# Substitutions in a nanobody designed against an excisionase-family DNA-binding domain

The target is an excisionase-family DNA-binding domain protein from Faecalibaculum rodentium.

Target sequence: MAELLDRCGLLLEDEDARRDAIYVRVSSHEQKNRGDLDRQVSDIMMACEKEGLDRPIIIRDTGSGLNAKRKGLLRLIEMAKNHEVKRIFITNKDRLTRFGYEYLEELFSMADVKLIALQEKEDKDLQEELVDDMMSLLASFSGKLYRIRGNQKKKMREIIDSMPDQEDE

Starting nanobody (VHH), numbered sequentially rather than by an antibody scheme: QLQLVESGGGLVQAGGSLRLSCTASGSADIMGWFRQGPGKEREFVAVIFLSGGTTYYVDSVKGRFTISRDNAKNTLYLQMNSLKSEDTAVYYCAAYDYDKDTDSYWGKGTRVTVSS

Here is the predicted structure of the unmutated complex.
Amino acid sequence: MAELLDRCGLLLEDEDARRDAIYVRVSSHEQKNRGDLDRQVSDIMMACEKEGLDRPIIIRDTGSGLNAKRKGLLRLIEMAKNHEVKRIFITNKDRLTRFGYEYLEELFSMADVKLIALQEKEDKDLQEELVDDMMSLLASFSGKLYRIRGNQKKKMREIIDSMPDQEDE
Amino acid sequence: QLQLVESGGGLVQAGGSLRLSCTASGSADIMGWFRQGPGKEREFVAVIFLSGGTTYYVDSVKGRFTISRDNAKNTLYLQMNSLKSEDTAVYYCAAYDYDKDTDSYWGKGTRVTVSS
């Protein structure tokens, strides 16, 4: 009586149980630029028009890409562990993290979750966020060094000048 | 928990028009329509961002479909004109909250069949 429905339901559940996720992020200083979040979401939805998105979940973070303890990022990791997501879409790699993208990609890959970054194009706002994040990190680190060493301004400038220029990549 | 109820599906001849409705039990940041044709993955159709009213459409429906919202009735609409057989699908209403702890919400769908 219900054996065929059970088999069909079981097969469909196994193949269709996991969903897609859209991850978007802005810094806290750009909360008034809600248009930027909407643009990230719309770009992903348009880019996936042909392949389709499977019951997508939109996860938003506000904060620096240096913050590894963002609630949205931690939720993605938990969903991957629980086999709730199969693909994670982002507009650019810097939306997910400033550093360690390859480690996150490997982490998700171990759970059979694909990270898909849609654009390799430079974004002026991404460049400005990167500079601001690096300056904040260096200022914090250099503050501790300033107590120990007297040539703090020159050292900070040398660190900033040695950073990669994301516009050329 | 937000609940979404679609209505307005049915059988229509190619070239005809149909308007889908989706009544929501509360508010969201984004609302939209997805569809799933026979043997296909669920695909994006149209979305409206409620704070600014900006709309986006998949290319295959641009100029034919119009998404809109009646805020007073908490109802999302999809006006579908110049329907084609490839528009045959179950149409799902979706709502999204940017809250990090809240999932997307989906209706049960309404069937649209376009006969040639």
């Amino acid at each position: 009586m219900a054996e065929l429905l059970d088999r069909c339901g079981l097969l469909l559940e196994d193949e269709d149980a996991r969903r897609d996720a859209i991850y978007v992020r802005v810094s806290s200083h750009e909360q008034k630029n809600r248009g930027d979040l909407d643009r990230q979401v719309s770009d992903i939805m348009m880019a996936c028009e042909k392949e389709g998105l499977d019951r997508p979940i939109i996860i938003r973070d506000t904060g620096s890409g240096l913050n590894a303890k963002r609630k949205g990022l931690l939720r993605l990791i938990e969903m991957a562990k629980n086999h709730e997501v199969k693909r994670i879409f982002i507009t650019n790699k810097d939306r997910l993290t400033r550093f360690g993208y390859e480690y996150l990609e490997e982490l998700f890959s171990m759970a059979d979750v694909k990270l898909i970054a849609l654009q390799e194009k430079e974004d002026k706002d991404l460049q400005e966020e990167l500079v601001d994040d690096m300056m904040s990190l260096l200022a914090s680190f250099s503050g501790k060094l300033y107590r120990i060493r007297g040539n703090q301004k020159k050292k900070m400038r040398e660190i900033i000048d040695s950073m990669p220029d994301q516009e050329d990549e | 928990q937000l609940q979404l109820v679609e209505s307005g599906g049915g059988l229509v001849q190619a070239g005809g028009s149909l308007r889908l409705s989706c009544t929501a039990s509360g508010s969201a940041d984004i609302m939209g329509w997805f569809r799933q044709g026979p043997g296909k993955e669920r695909e994006f159709v149209a979305v409206i961002f409620l704070s600014g009213g900006t709309t986006y459409y998949v290319d295959s429906v641009k100029g034919r479909f119009t998404i809109s919202r009646d805020n007073a009735k908490n109802t999302l609409y999809l006006q579908m004109n110049s329907l084609k057989s490839e528009d045959t699908a179950v149409y799902y209403c979706a709502a999204y909250d940017y809250d990090k702890d809240t999932d997307s919400y989906w209706g049960k769908g309404t069937r649209v069949t376009v006969s040639s």

All structures and effects described here are computational, with each outcome decided by prediction rather than by an assay.

(1) For the binder in complex with the target, D103N is predicted to be an affinity-enhancing substitution. The original aspartate only grazes target I57 and R75, whereas the asparagine rests against I57 and forms a hydrogen bond with R75. The two side chains are nearly the same size, so the gain plausibly comes from a neutral amide settling beside a hydrophobic residue more easily than a strongly hydrated carboxylate. The variant becomes the parent, the design on which further substitutions are made.

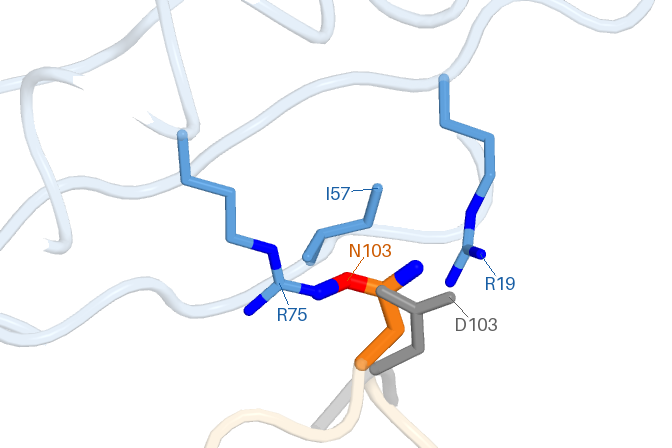
Close-up of D103N with target R19, I57 and R75, showing the old side chain in gray, the new one in orange and the target residues in blue. Throughout, dashed lines are the polar contacts of just the one model drawn; the text follows the consensus of the predictions, so the two can differ.

(2) For D101E, the prediction is reduced binding. Both residues use their backbone to hydrogen-bond with target R75, and the longer glutamate also reaches target K71 to form a salt bridge. These contacts do not explain the decline, although they show that an added charge pair need not improve a design. The parent keeps D101.

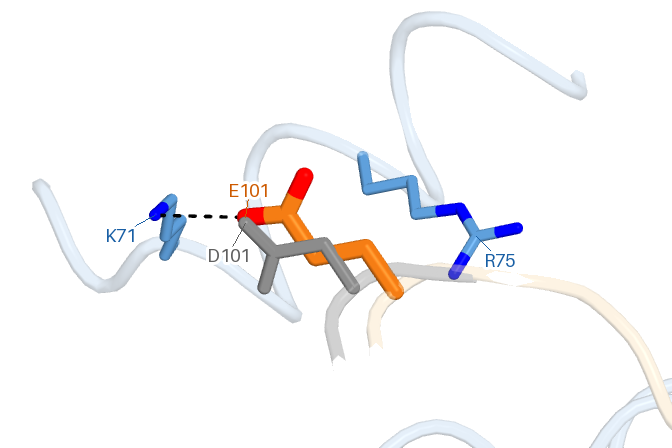
Close-up of D101E with target K71 and R75.

(3) Relative to the parent, Y96W is predicted to strongly favor complex formation. In the parent, the tyrosine lies against target I58. The tryptophan contacts both M45 and I58 and hydrogen-bonds to the backbone of target P56. Its indole appears well suited to this site, offering a broad face to the hydrophobic side chains and an NH group to the main chain. Elsewhere, binder F34 gains contact with target L53, while binder S104 meets target I57 and bonds through its backbone to target R19. A salt bridge from binder D29 to target R34 and a hydrogen bond from binder Y98 to target D38 are lost, as is a like-charge approach between binder D59 and target E49. The parent is now D103N+Y96W.

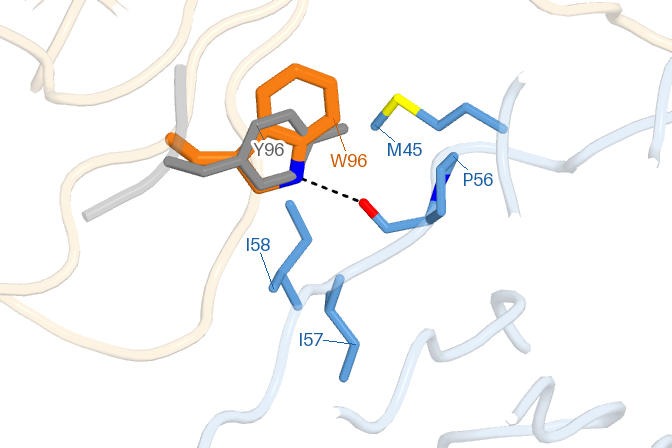
Close-up of Y96W with target M45, P56, I57 and I58.

(4) In predicted binding, the T102E variant is essentially unchanged. The threonine makes only marginal contact with target R75. The glutamate forms a salt bridge with that arginine, lies against target I59 and shares a main-chain hydrogen bond with target I58, while binder S104 loses its packing against target I57. That loss, or the cost of ordering and desolvating a flexible charged side chain, may offset the new interactions. The substitution is not carried forward.

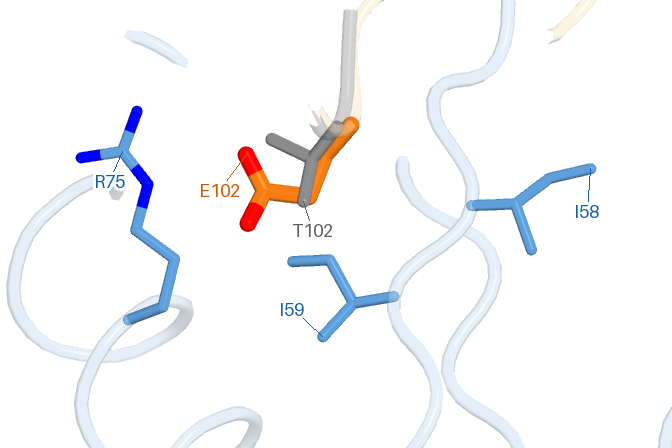
Close-up of T102E with target I58, I59 and R75.

(5) The binder is altered by Y56I, and its modelled grip on the target stays about as it was. Like the tyrosine, the isoleucine sits against S42 and M46 on a target helix, and it also reaches M45. Other contacts shift in both directions: for example, binder I30 and F44 pick up target V41 and E49, respectively, while binder F34 leaves target L53 and the backbone of binder S104 releases target R19. An aromatic ring thus seems unnecessary at position 56. The parent retains Y56.

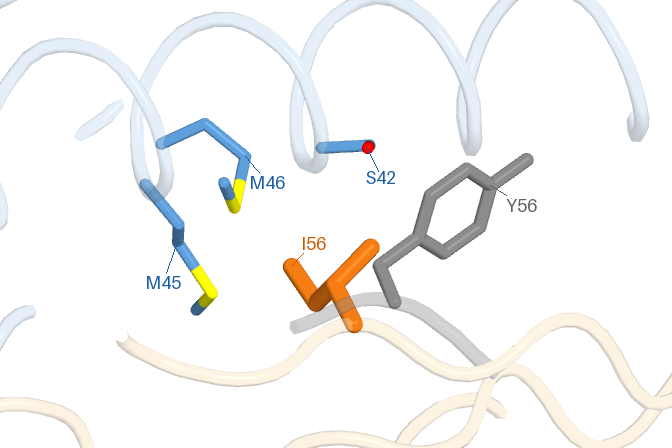
Close-up of Y56I with target S42, M45 and M46.

(6) The F49P substitution severely compromises predicted affinity for the target. The phenylalanine covers D38, V41 and S42 along the target helix, but the proline reaches only D38. Its compact ring probably cannot fill the space left by the phenyl group, and proline may also distort the binder's backbone. New contacts elsewhere, including those of binder Y98 with target D38 and V41, do not make up the difference. F49 stays in place.

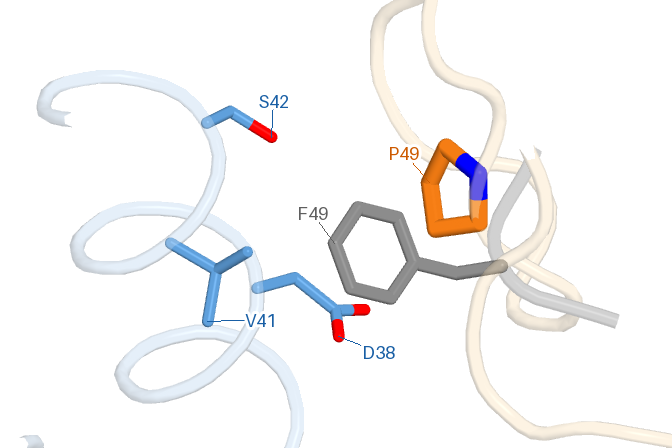
Close-up of F49P with target D38, V41 and S42.

(7) In the modelled complex, L50E is an approximately affinity-neutral change. Neither the leucine nor the glutamate touches the target consistently, which probably explains why such different side chains are interchangeable. Among the shifts elsewhere, binder D29 pairs with target R34 and binder W96 meets target I57, while the backbone bond from binder S104 to target R19 disappears. The parent keeps L50.

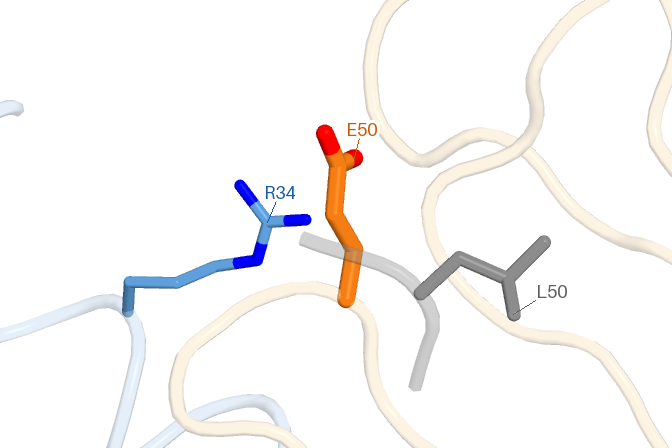
Close-up of L50E with target R34.

(8) For W96F, the computed result is weaker binding. The phenylalanine still fits against target M45 and I58 and also contacts P56, but its ring has no donor for the hydrogen bond that tryptophan makes to the P56 backbone. Binder Y98 regains its hydrogen bond to target D38, without rescuing the variant. Both the indole NH and the larger ring surface may therefore matter, and this substitution does not separate them. W96 is retained.

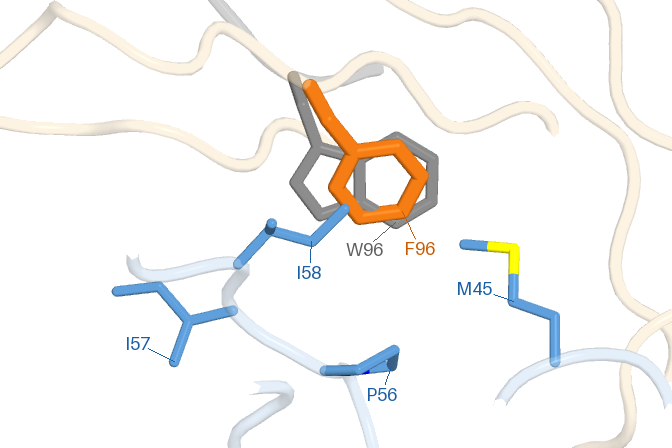
Close-up of W96F with target M45, P56, I57 and I58.

(9) Relative to the parent, Y56H is expected to leave complex formation largely unaffected. The histidine lies against the same target residues as the tyrosine, S42 and M46. Binder F34 loses contact with target M45, and the side chain of binder S104 loses its hydrogen bond to target R19, at no evident cost. Together with Y56I, this suggests that position 56 accepts varied side chains that can cover this part of the helix. The substitution is not adopted.

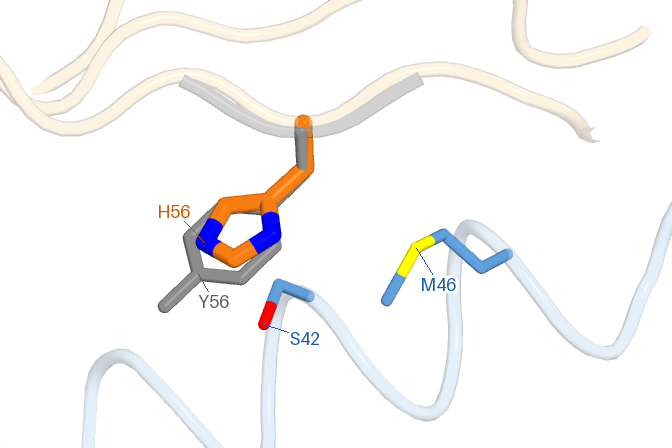
Close-up of Y56H with target S42 and M46.

(10) In predicted binding, the S104A variant is greatly impaired. The serine hydrogen-bonds to target R19 through both its backbone and its side chain, bonds to the backbone of target P56, and rests on target I57. The alanine preserves only the I57 contact. Since the two residues differ by just a hydroxyl, the polar interactions are the likely source of the effect. The bond to P56 may be especially important, because each bond to R19 is absent from at least one variant that matches the parent. S104 is kept.

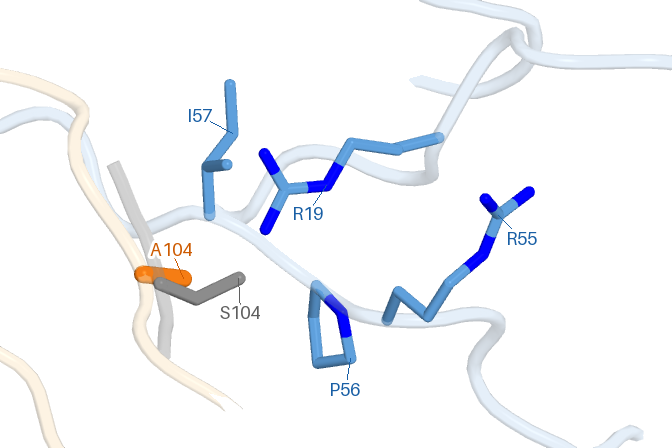
Close-up of S104A with target R19, R55, P56 and I57.

(11) When the binder is altered by Y98D, its computed hold on the target remains much the same. The tyrosine lies against I58 and R60 on a target strand. The aspartate gives up these contacts and forms a salt bridge with target R34, while binder F34 loses contact with target M45. The charge pair may compensate for the lost packing, or the tyrosine may contribute little to begin with. The parent retains Y98.

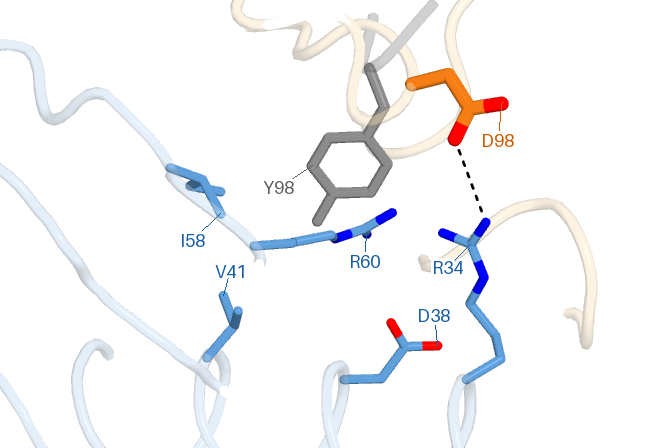
Close-up of Y98D with target R34, D38, V41, I58 and R60.

(12) The S104H substitution compromises predicted affinity for the target. The histidine still contacts target I57 and hydrogen-bonds to target R19 through its side chain. However, it lacks the serine's bond to the target P56 backbone, and its own backbone no longer bonds to R19. Binder D59 also comes close to the like-charged target E49. Polarity alone appears insufficient here, presumably because the bulkier imidazole cannot reproduce the geometry of a short hydroxyl. The parent is unchanged.

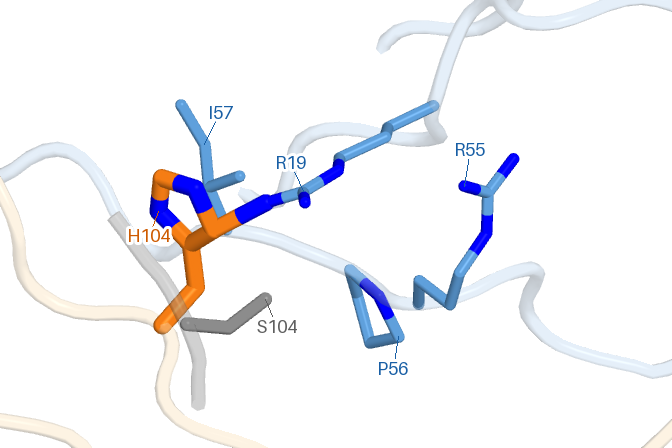
Close-up of S104H with target R19, R55, P56 and I57.

(13) For the binder in complex with the target, W96V is predicted to be a strongly affinity-reducing change. The variant cannot be placed reliably on the target, so its contacts are unknown. Valine is probably too short to span target M45 and I58 as tryptophan does, and its side chain cannot bond to the target P56 backbone. The milder decline with phenylalanine is consistent with a need for a large ring at this position. W96 remains in the parent.

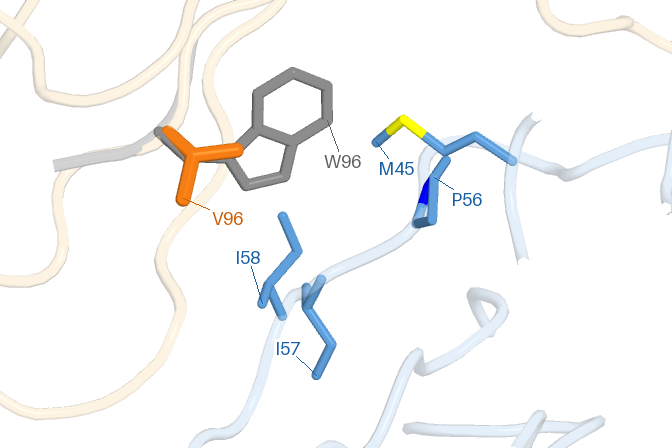
Close-up of W96V, laid onto the parent's pose, with target M45, P56, I57 and I58.

(14) For F49M, the prediction is a reduction in binding. The methionine touches the same target residues as the phenylalanine, D38, V41 and S42, although binder S104 loses its backbone bond to target R19 and its contact with target I57. A flat, rigid ring may fit the helix better than a flexible chain does. This reading also accommodates proline, which covers less of the helix and causes a larger decline. The parent keeps F49.

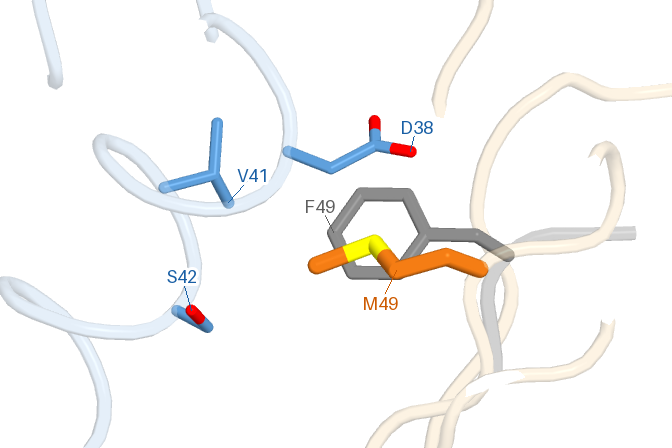
Close-up of F49M with target D38, V41 and S42.

(15) Relative to the parent, S104W is predicted to strongly disfavor complex formation. No dependable bound arrangement emerges, so new contacts cannot be assigned. The substitution removes the hydroxyl that bonds to target R19 and the target P56 backbone, and the indole is probably too large for the space beside target I57. As with alanine and histidine, the result points to a site that favors a side chain both small and able to hydrogen-bond. S104 is retained.

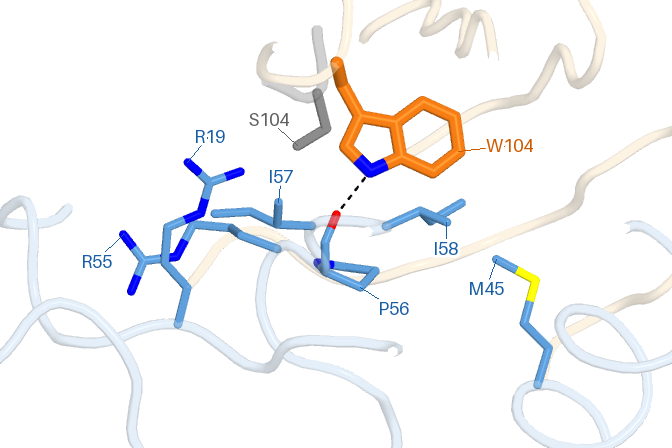
Close-up of S104W with target R19, M45, R55, P56, I57 and I58.

(16) In computed binding, the N103W variant is severely impaired. In the current parent, the asparagine only brushes target I57, and the hydrogen bond to target R75 seen in variant 1 is no longer evident. The position of the tryptophan variant on the target is too uncertain for its contacts to be read. Losing so light a contact hardly explains the decline, but the bulky ring might crowd the target strand or displace the loop that presents binder S104. The parent keeps N103.

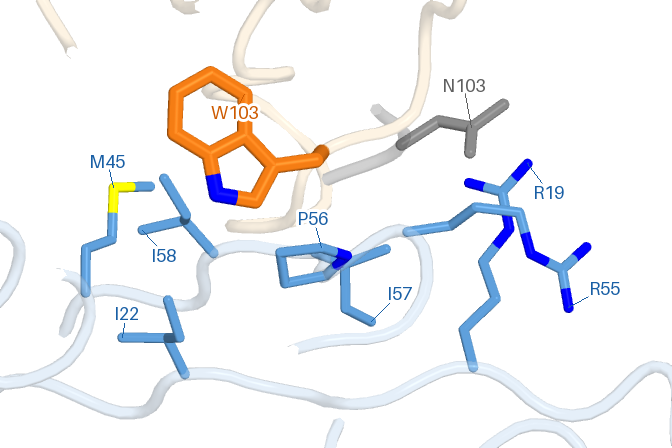
Close-up of N103W, laid onto the parent's pose, with target R19, I22, M45, R55, P56, I57 and I58.

The best design overall is D103N+Y96W. It is predicted to bind far better than the starting nanobody, and its interface is modelled with confidence.

Final sequence: QLQLVESGGGLVQAGGSLRLSCTASGSADIMGWFRQGPGKEREFVAVIFLSGGTTYYVDSVKGRFTISRDNAKNTLYLQMNSLKSEDTAVYYCAAWDYDKDTNSYWGKGTRVTVSS

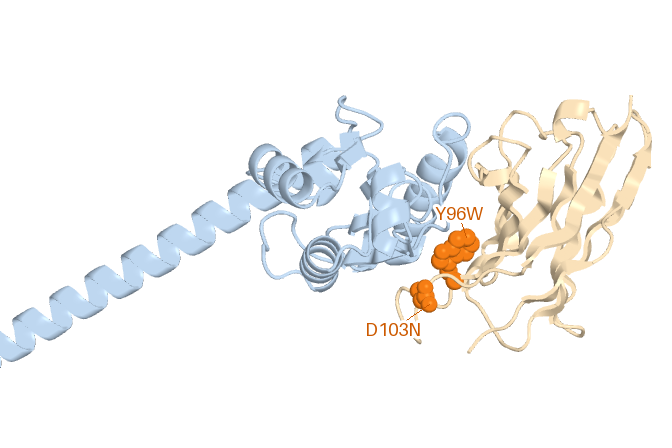
The whole final complex, with the target in pale blue, the binder in pale orange and the side chains introduced by D103N+Y96W as orange spheres.

The predictions favor a binder that covers the target helix from D38 to M46 and the neighboring stretch from P56 to I58, combining hydrophobic packing with hydrogen bonds to the P56 backbone. At binder position 96 they favor tryptophan, which spans target M45 and I58 and supplies such a bond. Position 104 favors serine, whose small hydroxyl reaches both target P56 and R19, and position 49 favors phenylalanine, lying across target D38, V41 and S42. At position 103, a compact, neutral asparagine is preferred to aspartate or tryptophan. Binder F34, F44, V47, V58 and W106 add further packing, and binder R42 shares a main-chain hydrogen bond with target L53, but no substitution tests their importance.

Binder positions 50, 56, 98 and 102 tolerate the substitutions examined, without a predicted gain. New salt bridges from positions 98, 101 and 102 bring no net benefit, so pairing acids with the target's nearby basic residues appears unrewarding. The predictions argue against smaller side chains at position 96, proline or methionine at 49, removal of the hydroxyl at 104, and bulky rings at 103 or 104.